# Reshaping a minibinder for a Spirochaetales stress responsive protein

The binder covers a stretch of beta strand on a stress responsive protein from Spirochaetales, along with neighbouring loops and part of a helix. This surface offers hydrophobic side chains, exposed backbone and positively charged residues.

Target sequence: MISHNVFFELKNDSEEAVSKLISECHKYLKPIEGIIYFIAGSMHEEHDRDVNVRDYHVATHVTFRNQEAHDKYQIHPLHNEFAERNKDNWKSVRVFDWLPDYNC

Starting binder, 94 residues: SRYFDMSGFTPEQRRVAQEFEDYLHFMRFMSGEAAALRRAGRFGEFRFARDQLLDTARKERPELLRDVRDVGLDVDPYRDAFDAELDIMMRLLS

Predicted structure:
Amino acid sequence: MISHNVFFELKNDSEEAVSKLISECHKYLKPIEGIIYFIAGSMHEEHDRDVNVRDYHVATHVTFRNQEAHDKYQIHPLHNEFAERNKDNWKSVRVFDWLPDYNC
Amino acid sequence: SRYFDMSGFTPEQRRVAQEFEDYLHFMRFMSGEAAALRRAGRFGEFRFARDQLLDTARKERPELLRDVRDVGLDVDPYRDAFDAELDIMMRLLS
């Protein structure tokens, strides 16, 4: 299992632009084969402790079954279309990939 | 918990069996999390999680069982373990 998490900081950070990017994630990313679990949302603006990262607007979480599913996702035509449609409004994009530990 | 005895498996067989077991653990964990959303009255979030978990399980079942077959493992205990976990998930999410 791979946990793939992406944090988008937007140039235009209006509520409309945030809602549009989340809608685009559901339309272009969520349908990609090999995704085990998908969720997207906005930053929780009310959490403002010093340790809270707040310089982003939209986050996506994708769980993949394995490395092959992750690699196919990265080159999928829908993934490329998502990037081409939206990249002009991205100020920064940060990726946090980690390995879930289910051995309890 | 452990689902499969991997004694004597090749590296490829062990990798496939471990990926299968990790998916079964994921199903159990995420079923518990989704059921907690319903108990908390968060019904929209519950339905979003439930529908995705059920849809993914149906799509992944043939792929996971094919991988088991392709590495020369007996498919029957893997099918039985998957269907037992799916039954638990369906009951928790009903």
């Amino acid at each position: 299992m791979i946990s793939h998490n992406v944090f988008f900081e937007l140039k235009n950070d209006s509520e409309e632009a945030v809602s549009k990017l989340i809608s685009e994630c559901h339309k272009y990313l969520k349908p990609i084969e090999g995704i085990i679990y998908f969720i997207a949302g906005s930053m929780h603006e009310e959490h403002d402790r010093d340790v809270n990262v707040r310089d982003y607007h939209v986050a996506t979480h994708v769980t993949f079954r394995n490395q092959e599913a992750h690699d196919k996702y990265q080159i999928h035509p829908l993934h490329n279309e998502f990037a081409e449609r939206n990249k002009d409004n991205w100020k920064s994009v940060r990726v946090f990939d980690w390995l879930p530990d289910y051995n309890c | 918990s452990r689902y499969f005895d991997m004694s004597g498996f090749t590296p490829e067989q062990r990798r496939v069996a471990q990926e299968f077991e990790d998916y079964l653990h994921f199903m159990r964990f995420m079923s518990g999390e989704a059921a907690a959303l319903r108990r908390a009255g968060r019904f929209g979030e519950f339905r979003f999680a439930r529908d995705q978990l059920l849809d993914t399980a149906r799509k992944e079942r043939p792929e996971l069982l094919r991988d088991v077959r392709d590495v020369g493992l007996d498919v029957d205990p893997y099918r039985d373990a998957f269907d037992a976990e799916l039954d638990i998930m369906m009951r928790l999410l009903s």

Two binder helices lie against target Ile36 and Tyr37 and reach out to target Lys30, Arg65 and Tyr102. Residues belong to the binder unless marked as the target's. Each mutant is built from, and compared with, the best design so far, called the incumbent. All structures and binding outcomes here come from computation, not measurement.

## Phe48 to Tyr

What does adding a hydroxyl to this second-helix ring do?

Result: The mutant is predicted to bind more tightly and becomes the incumbent. Phe48 rests against target Lys30 and Ile39. Tyrosine keeps the first contact, trades the second for target His26, and hydrogen bonds to both that histidine and the backbone of target Phe38. The hydroxyl probably anchors the ring by pairing with nearby polar groups.

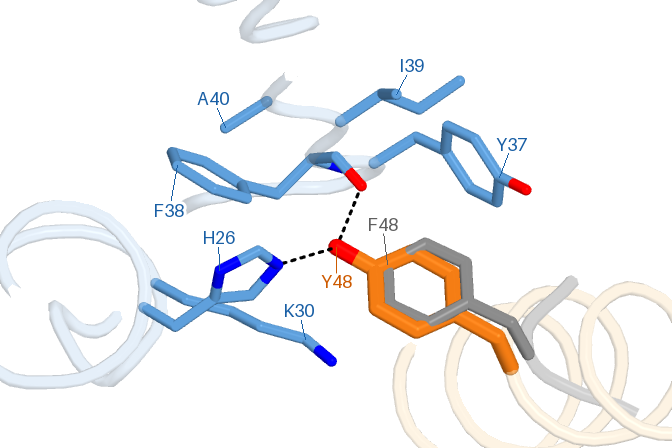
Phe48 (gray) to Tyr (orange), with target residues including His26, Lys30 and Phe38 in blue. Only one of the repeated predictions is pictured each time, with dashes for its possible hydrogen bonds; the text goes by what most predictions agree on, which may be fewer bonds.

## Arg2 to Glu, His25 to Asn, Glu60 to Arg, Asp67 to Gln

How does the binder respond to rearranged charges?

Result: Predicted binding is far weaker, and the incumbent stays. No reliable bound arrangement emerges. Glu60 and Asp67 normally form salt bridges with target Arg65, so reversing one charge and removing the other is a plausible cause, though no mutation is tested alone.

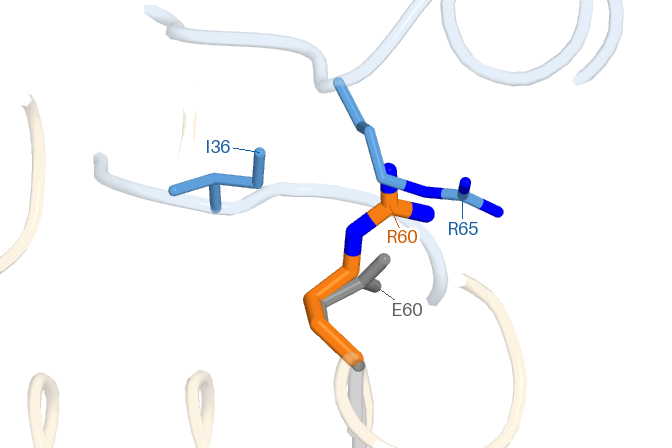
Glu60 to Arg, laid onto the incumbent's pose beside target Ile36 and Arg65.

## Lys59 to Arg

Does a different positive side chain matter on the second helix?

Result: Predicted binding is about the same, so the mutation is not kept. Lysine has no lasting contact, while arginine hydrogen bonds to the backbone of target Ile35. That extra bond brings no clear gain here.

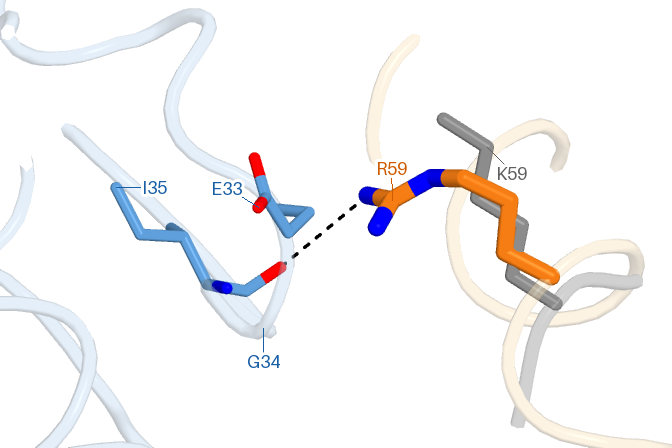
Lys59 to Arg near target Glu33, Gly34 and Ile35.

## Glu19 to Ser

What happens when this first-helix acid becomes small and neutral?

Result: The mutant is predicted to bind more weakly and is set aside. Glu19 grazes target Arg65 and Asn66, whereas serine brushes only the arginine. Tyr23 also loses contact with target Met1. The negative charge may help even without close packing.

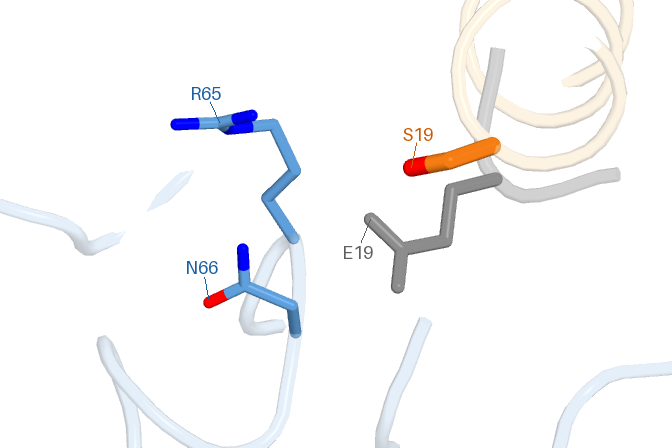
Glu19 to Ser beside target Arg65 and Asn66.

## Arg2 to His

Does a mutation in the N-terminal loop register?

Result: Predicted binding is essentially unchanged, and the incumbent stays. Neither side chain holds a contact with the target, although Glu19 gains a hydrogen bond to target Asn66.

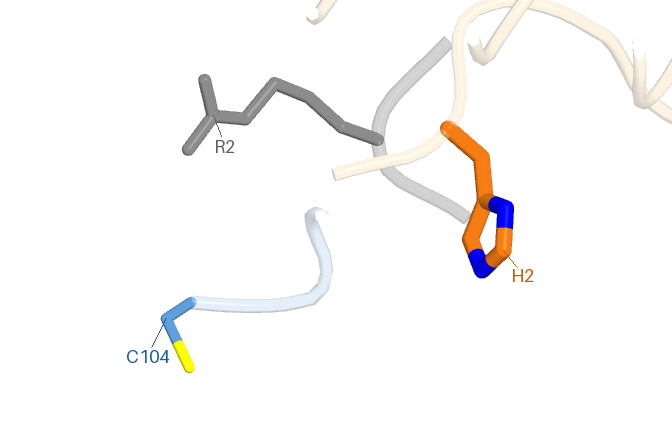
Arg2 to His, shown with target Cys104.

## Arg28 to Lys, Tyr48 to Phe, Leu54 to Phe, Thr56 to Ser

What do four conservative swaps add up to?

Result: The modelled interface deteriorates, and none is kept. Positions 28 and 54 make no steady contacts. Phe48 lacks both of tyrosine's hydrogen bonds, and Ser56 loses threonine's bond to the backbone of target Ile36. Undoing the earlier gain at position 48 probably contributes.

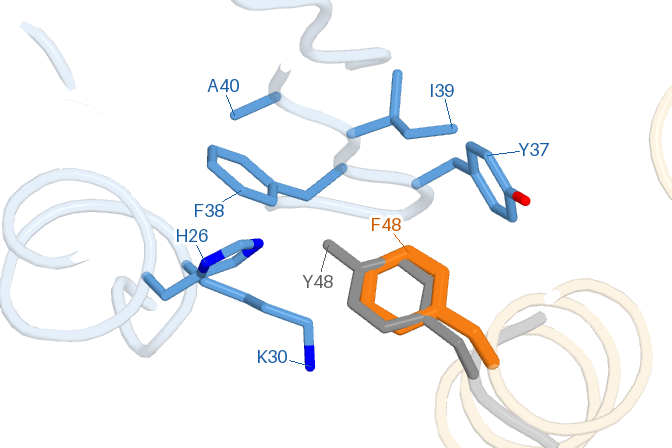
Tyr48 to Phe among target His26, Lys30, Phe38 and Ile39.

## Glu63 to Asn

How much does this second-helix charge count?

Result: Predicted binding holds level, and Glu63 remains. Both side chains only skim target Arg65, which suggests a peripheral role.

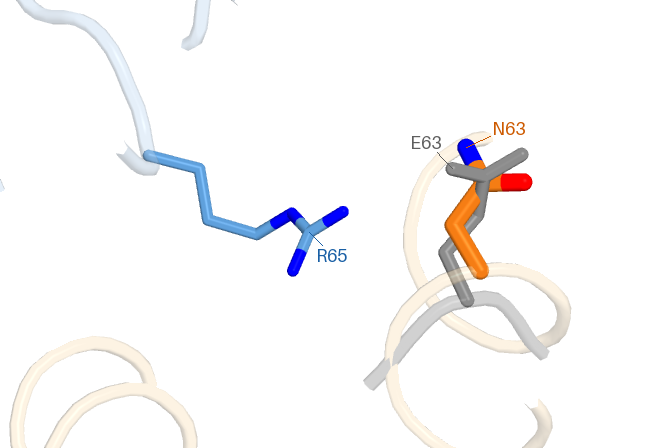
Glu63 to Asn beside target Arg65.

## Glu19 to Trp

What does a large aromatic ring do at position 19?

Result: It is predicted to destabilize the complex and is dropped. Tryptophan lies against target Arg65 and Asn66 more fully than glutamate does, so packing does not explain the loss. Like serine, it removes a negative charge that may complement the arginine.

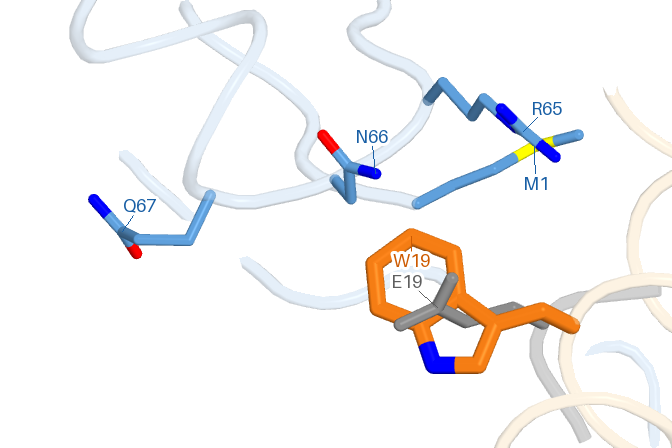
Glu19 to Trp near target Arg65 and Asn66.

## Leu53 to Lys

Can a charged side chain stand in for this second-helix leucine?

Result: The mutant is predicted to bind far more weakly, so Leu53 stays. Leucine sits against target Tyr37, while the lysine mutant cannot be placed with confidence. Burying a charge at this hydrophobic contact is probably costly.

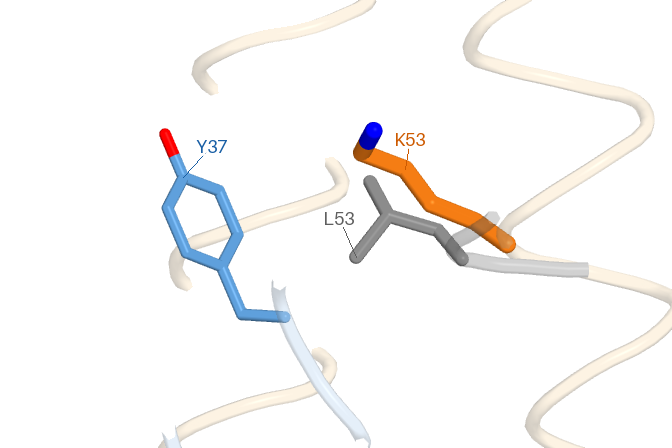
Leu53 to Lys, shown with target Tyr37.

## Leu64 to Lys

How does the same swap fare farther along the helix?

Result: Predicted binding is weaker, and the incumbent holds. Leu64 lies along target Arg65, which lysine hardly touches, perhaps because like charges repel. Glu60 gains packing on that arginine, but Ala49 loses target Tyr37 and Tyr23 loses target Met1.

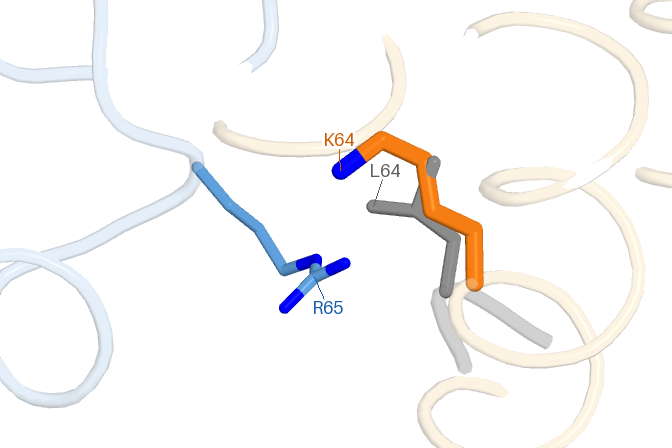
Leu64 to Lys beside target Arg65.

## Gln52 to Arg, Leu53 to Ala, Thr56 to Arg, Glu63 to Ile

What follows from remodelling the second helix's contact face?

Result: These mutations are predicted to destabilize the complex greatly and are discarded. The model finds no convincing placement. In the incumbent, Gln52 and Thr56 hydrogen bond to the target strand's backbone, and Leu53 covers target Tyr37. Two arginines may crowd that strand while alanine leaves a gap, but their effects cannot be separated.

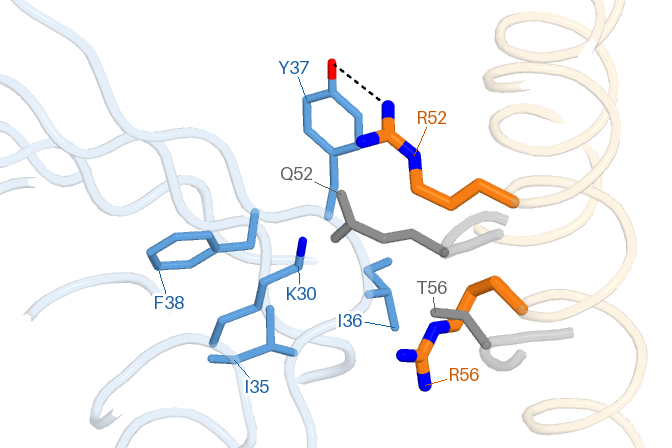
Gln52 to Arg and Thr56 to Arg, with target Lys30, Ile36, Tyr37 and Phe38.

## Tyr48 to His

Can a smaller polar ring do tyrosine's job?

Result: Predicted binding is much weaker, so Tyr48 stays. Histidine hydrogen bonds to target Lys30 but gives up tyrosine's packing and its bonds to target His26 and Phe38. Gln52 also loses target Lys30. The site appears to favor tyrosine's size and reach over polarity alone.

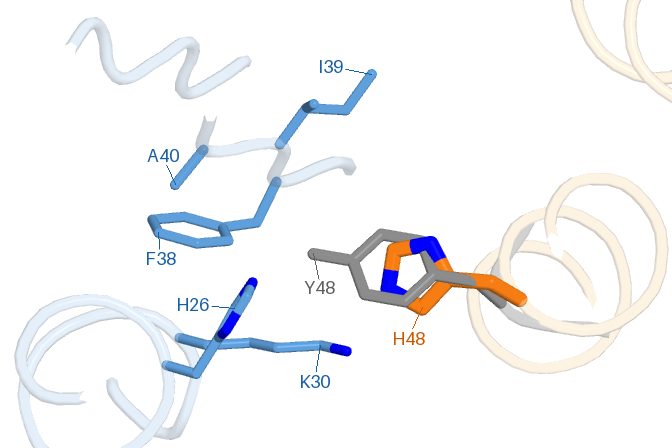
Tyr48 to His among target His26, Lys30 and Phe38.

## Tyr3 to Phe

Does this hydroxyl in the N-terminal loop matter?

Result: The modelled interface is about as good as before, and Tyr3 is retained. Neither ring makes a lasting target contact.

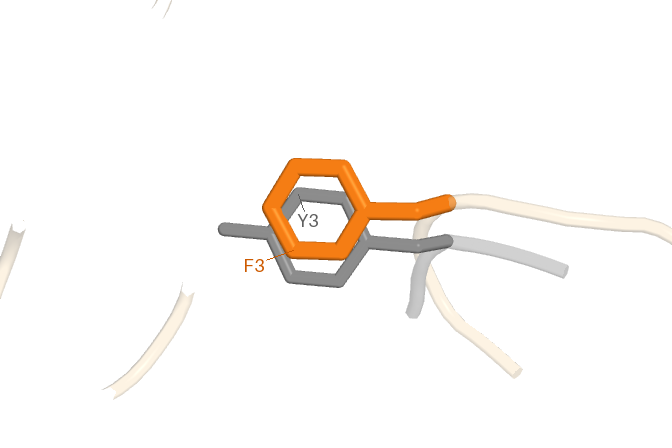
Tyr3 to Phe, with no target residue close enough to draw.

## Met30 to Leu, Glu63 to Ser, Leu64 to Ala, Asp67 to Phe

What if two acids and two hydrophobic residues change together?

Result: The mutant is predicted to bind more weakly and is not adopted. Leu30 still meets target Tyr37, and Ser63 remains peripheral. Ala64 scarcely reaches target Arg65, while Phe67 replaces a salt bridge with packing against target Arg65 and Glu68. A looser hold on the arginine may contribute, as may contacts lost by Ala49 and Gln52.

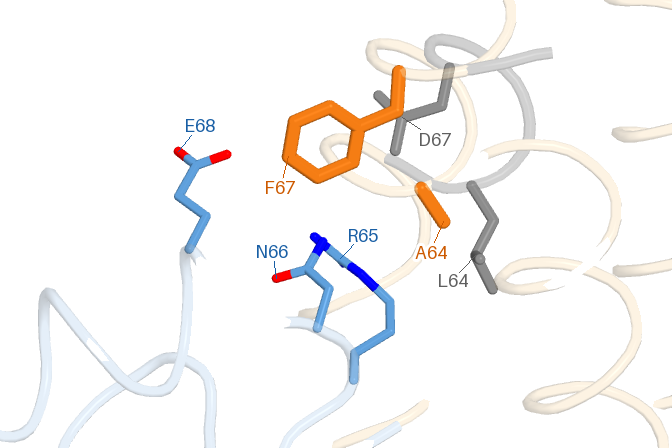
Asp67 to Phe and Leu64 to Ala near target Arg65, Asn66 and Glu68.

## His25 to Tyr, Phe26 to Leu, Leu64 to Trp, Asp67 to Ile

How does redistributing bulk across both helices play out?

Result: The modelled interface deteriorates sharply, leaving the incumbent in place. Tyr25 and Trp64 keep their predecessors' partners, but Leu26 loses target Ile36 and Tyr37, and Ile67 cannot form the salt bridge to target Arg65. Thr56 also loses its backbone hydrogen bond. Several of these losses could share responsibility.

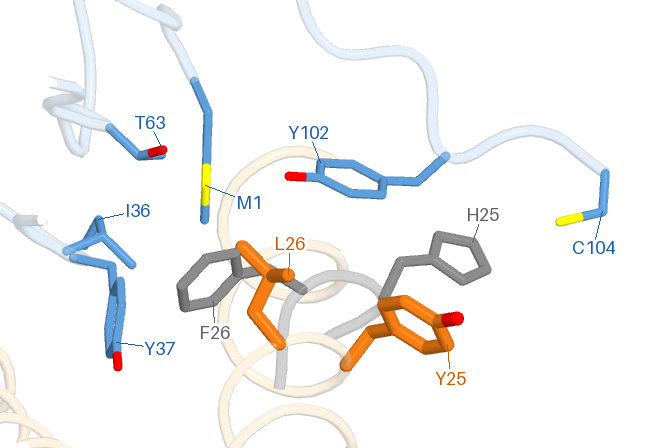
Phe26 to Leu and His25 to Tyr, with target Met1, Ile36, Tyr37 and Tyr102.

## Arg2 to His, Thr56 to Ala, Lys59 to Arg, Asp67 to Glu

What happens when two earlier mutations join a smaller side chain and a longer acid?

Result: Predicted binding is stronger, and all four pass into the new incumbent. Ala56 still touches target Ile36 without threonine's hydrogen bond, Arg59 bonds to the backbone of target Ile35, and His2 makes no steady contact. Glu67 preserves the salt bridge to target Arg65, against which Tyr23 and Glu60 now also pack. His2 and Arg59 each change little alone, so the gain presumably involves Ala56, Glu67 or the combination.

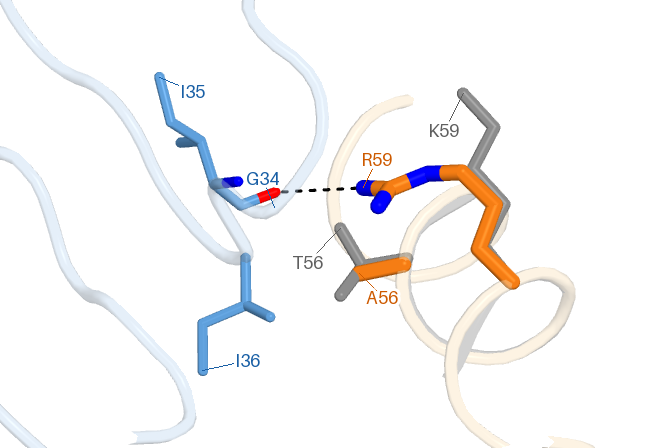
Thr56 to Ala and Lys59 to Arg beside target Gly34, Ile35 and Ile36.

## Phe26 to Val, Gln52 to Ile, Glu60 to Gln, Leu64 to Trp

How does the new incumbent take changes at four contact positions?

Result: The mutant is predicted to bind much more weakly and is dropped. Val26 loses target Ile36 and Tyr37. Ile52 keeps its packing but cannot hydrogen bond to target Phe38. Gln60 exchanges its salt bridge for a backbone bond to target Ile35, while Trp64 still meets target Arg65. No single cause is isolated.

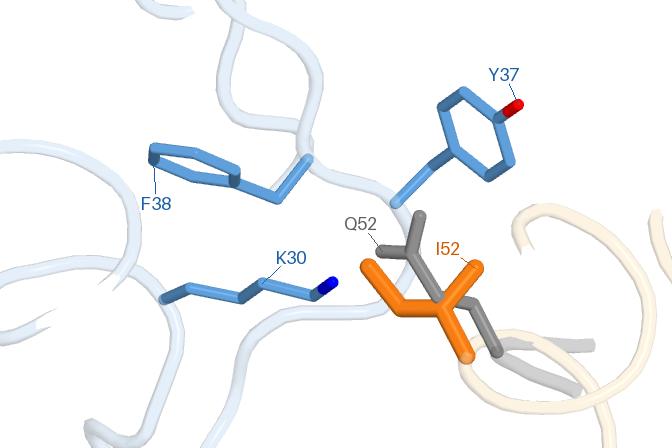
Gln52 to Ile beside target Lys30, Tyr37 and Phe38.

## Phe29 to Leu, Tyr48 to Arg, Ala49 to Leu, Leu53 to Ala

What comes of replacing two rings and moving a leucine by one helical turn?

Result: Predicted binding is far weaker, and the incumbent stands. Leu29 only brushes target Tyr102, while Arg48 and Ala53 lose steady contact altogether. Leu49 maintains contact with target Tyr37, apparently without compensating. The losses at 48 and 53 fit the sensitivity seen in their single mutants.

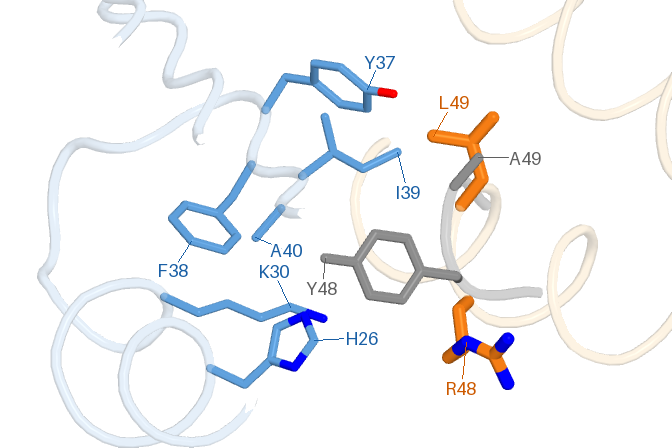
Tyr48 to Arg and Ala49 to Leu, with target His26, Lys30, Tyr37 and Phe38.

## What this target wants from a binder

The best design carries Arg2 to His, Phe48 to Tyr, Thr56 to Ala, Lys59 to Arg and Asp67 to Glu. It is predicted to bind far more tightly than the start, with a confidently modelled interface.

Final sequence: SHYFDMSGFTPEQRRVAQEFEDYLHFMRFMSGEAAALRRAGRFGEFRYARDQLLDAARRERPELLREVRDVGLDVDPYRDAFDAELDIMMRLLS

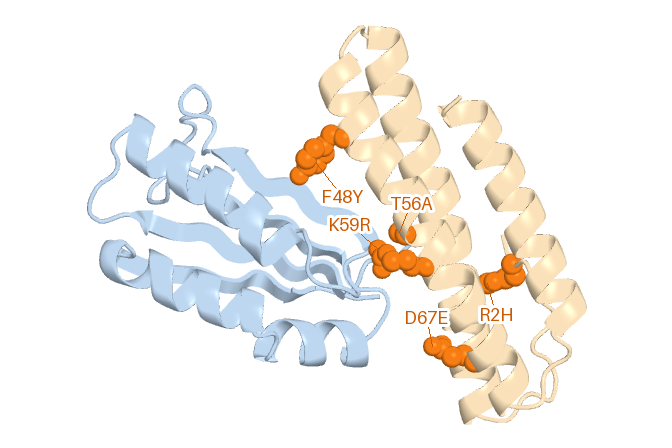
The final complex, with the target pale blue, the binder pale orange and side chains that differ from the start as orange spheres.

The predictions favor tyrosine at 48, combining ring packing with hydrogen bonds to target His26 and the backbone of target Phe38. They also favor hydrophobic cover over target Ile36 and Tyr37, supplied by Tyr23, Phe26, Met30, Ala49, Leu53 and Ala56. Leu53 has support from a single mutation, whereas the case for an aromatic ring at 26, a small residue at 56 and a backbone-bonding glutamine at 52 rests on combined mutants.

Around target Arg65, the favored arrangement is leucine at 64 with acids at 19, 60 and 67, the last two tested only in groups. The predictions argue against lysine at 53 or 64, against replacing Tyr48 and, less directly, against shrinking Phe26 or removing the salt bridges.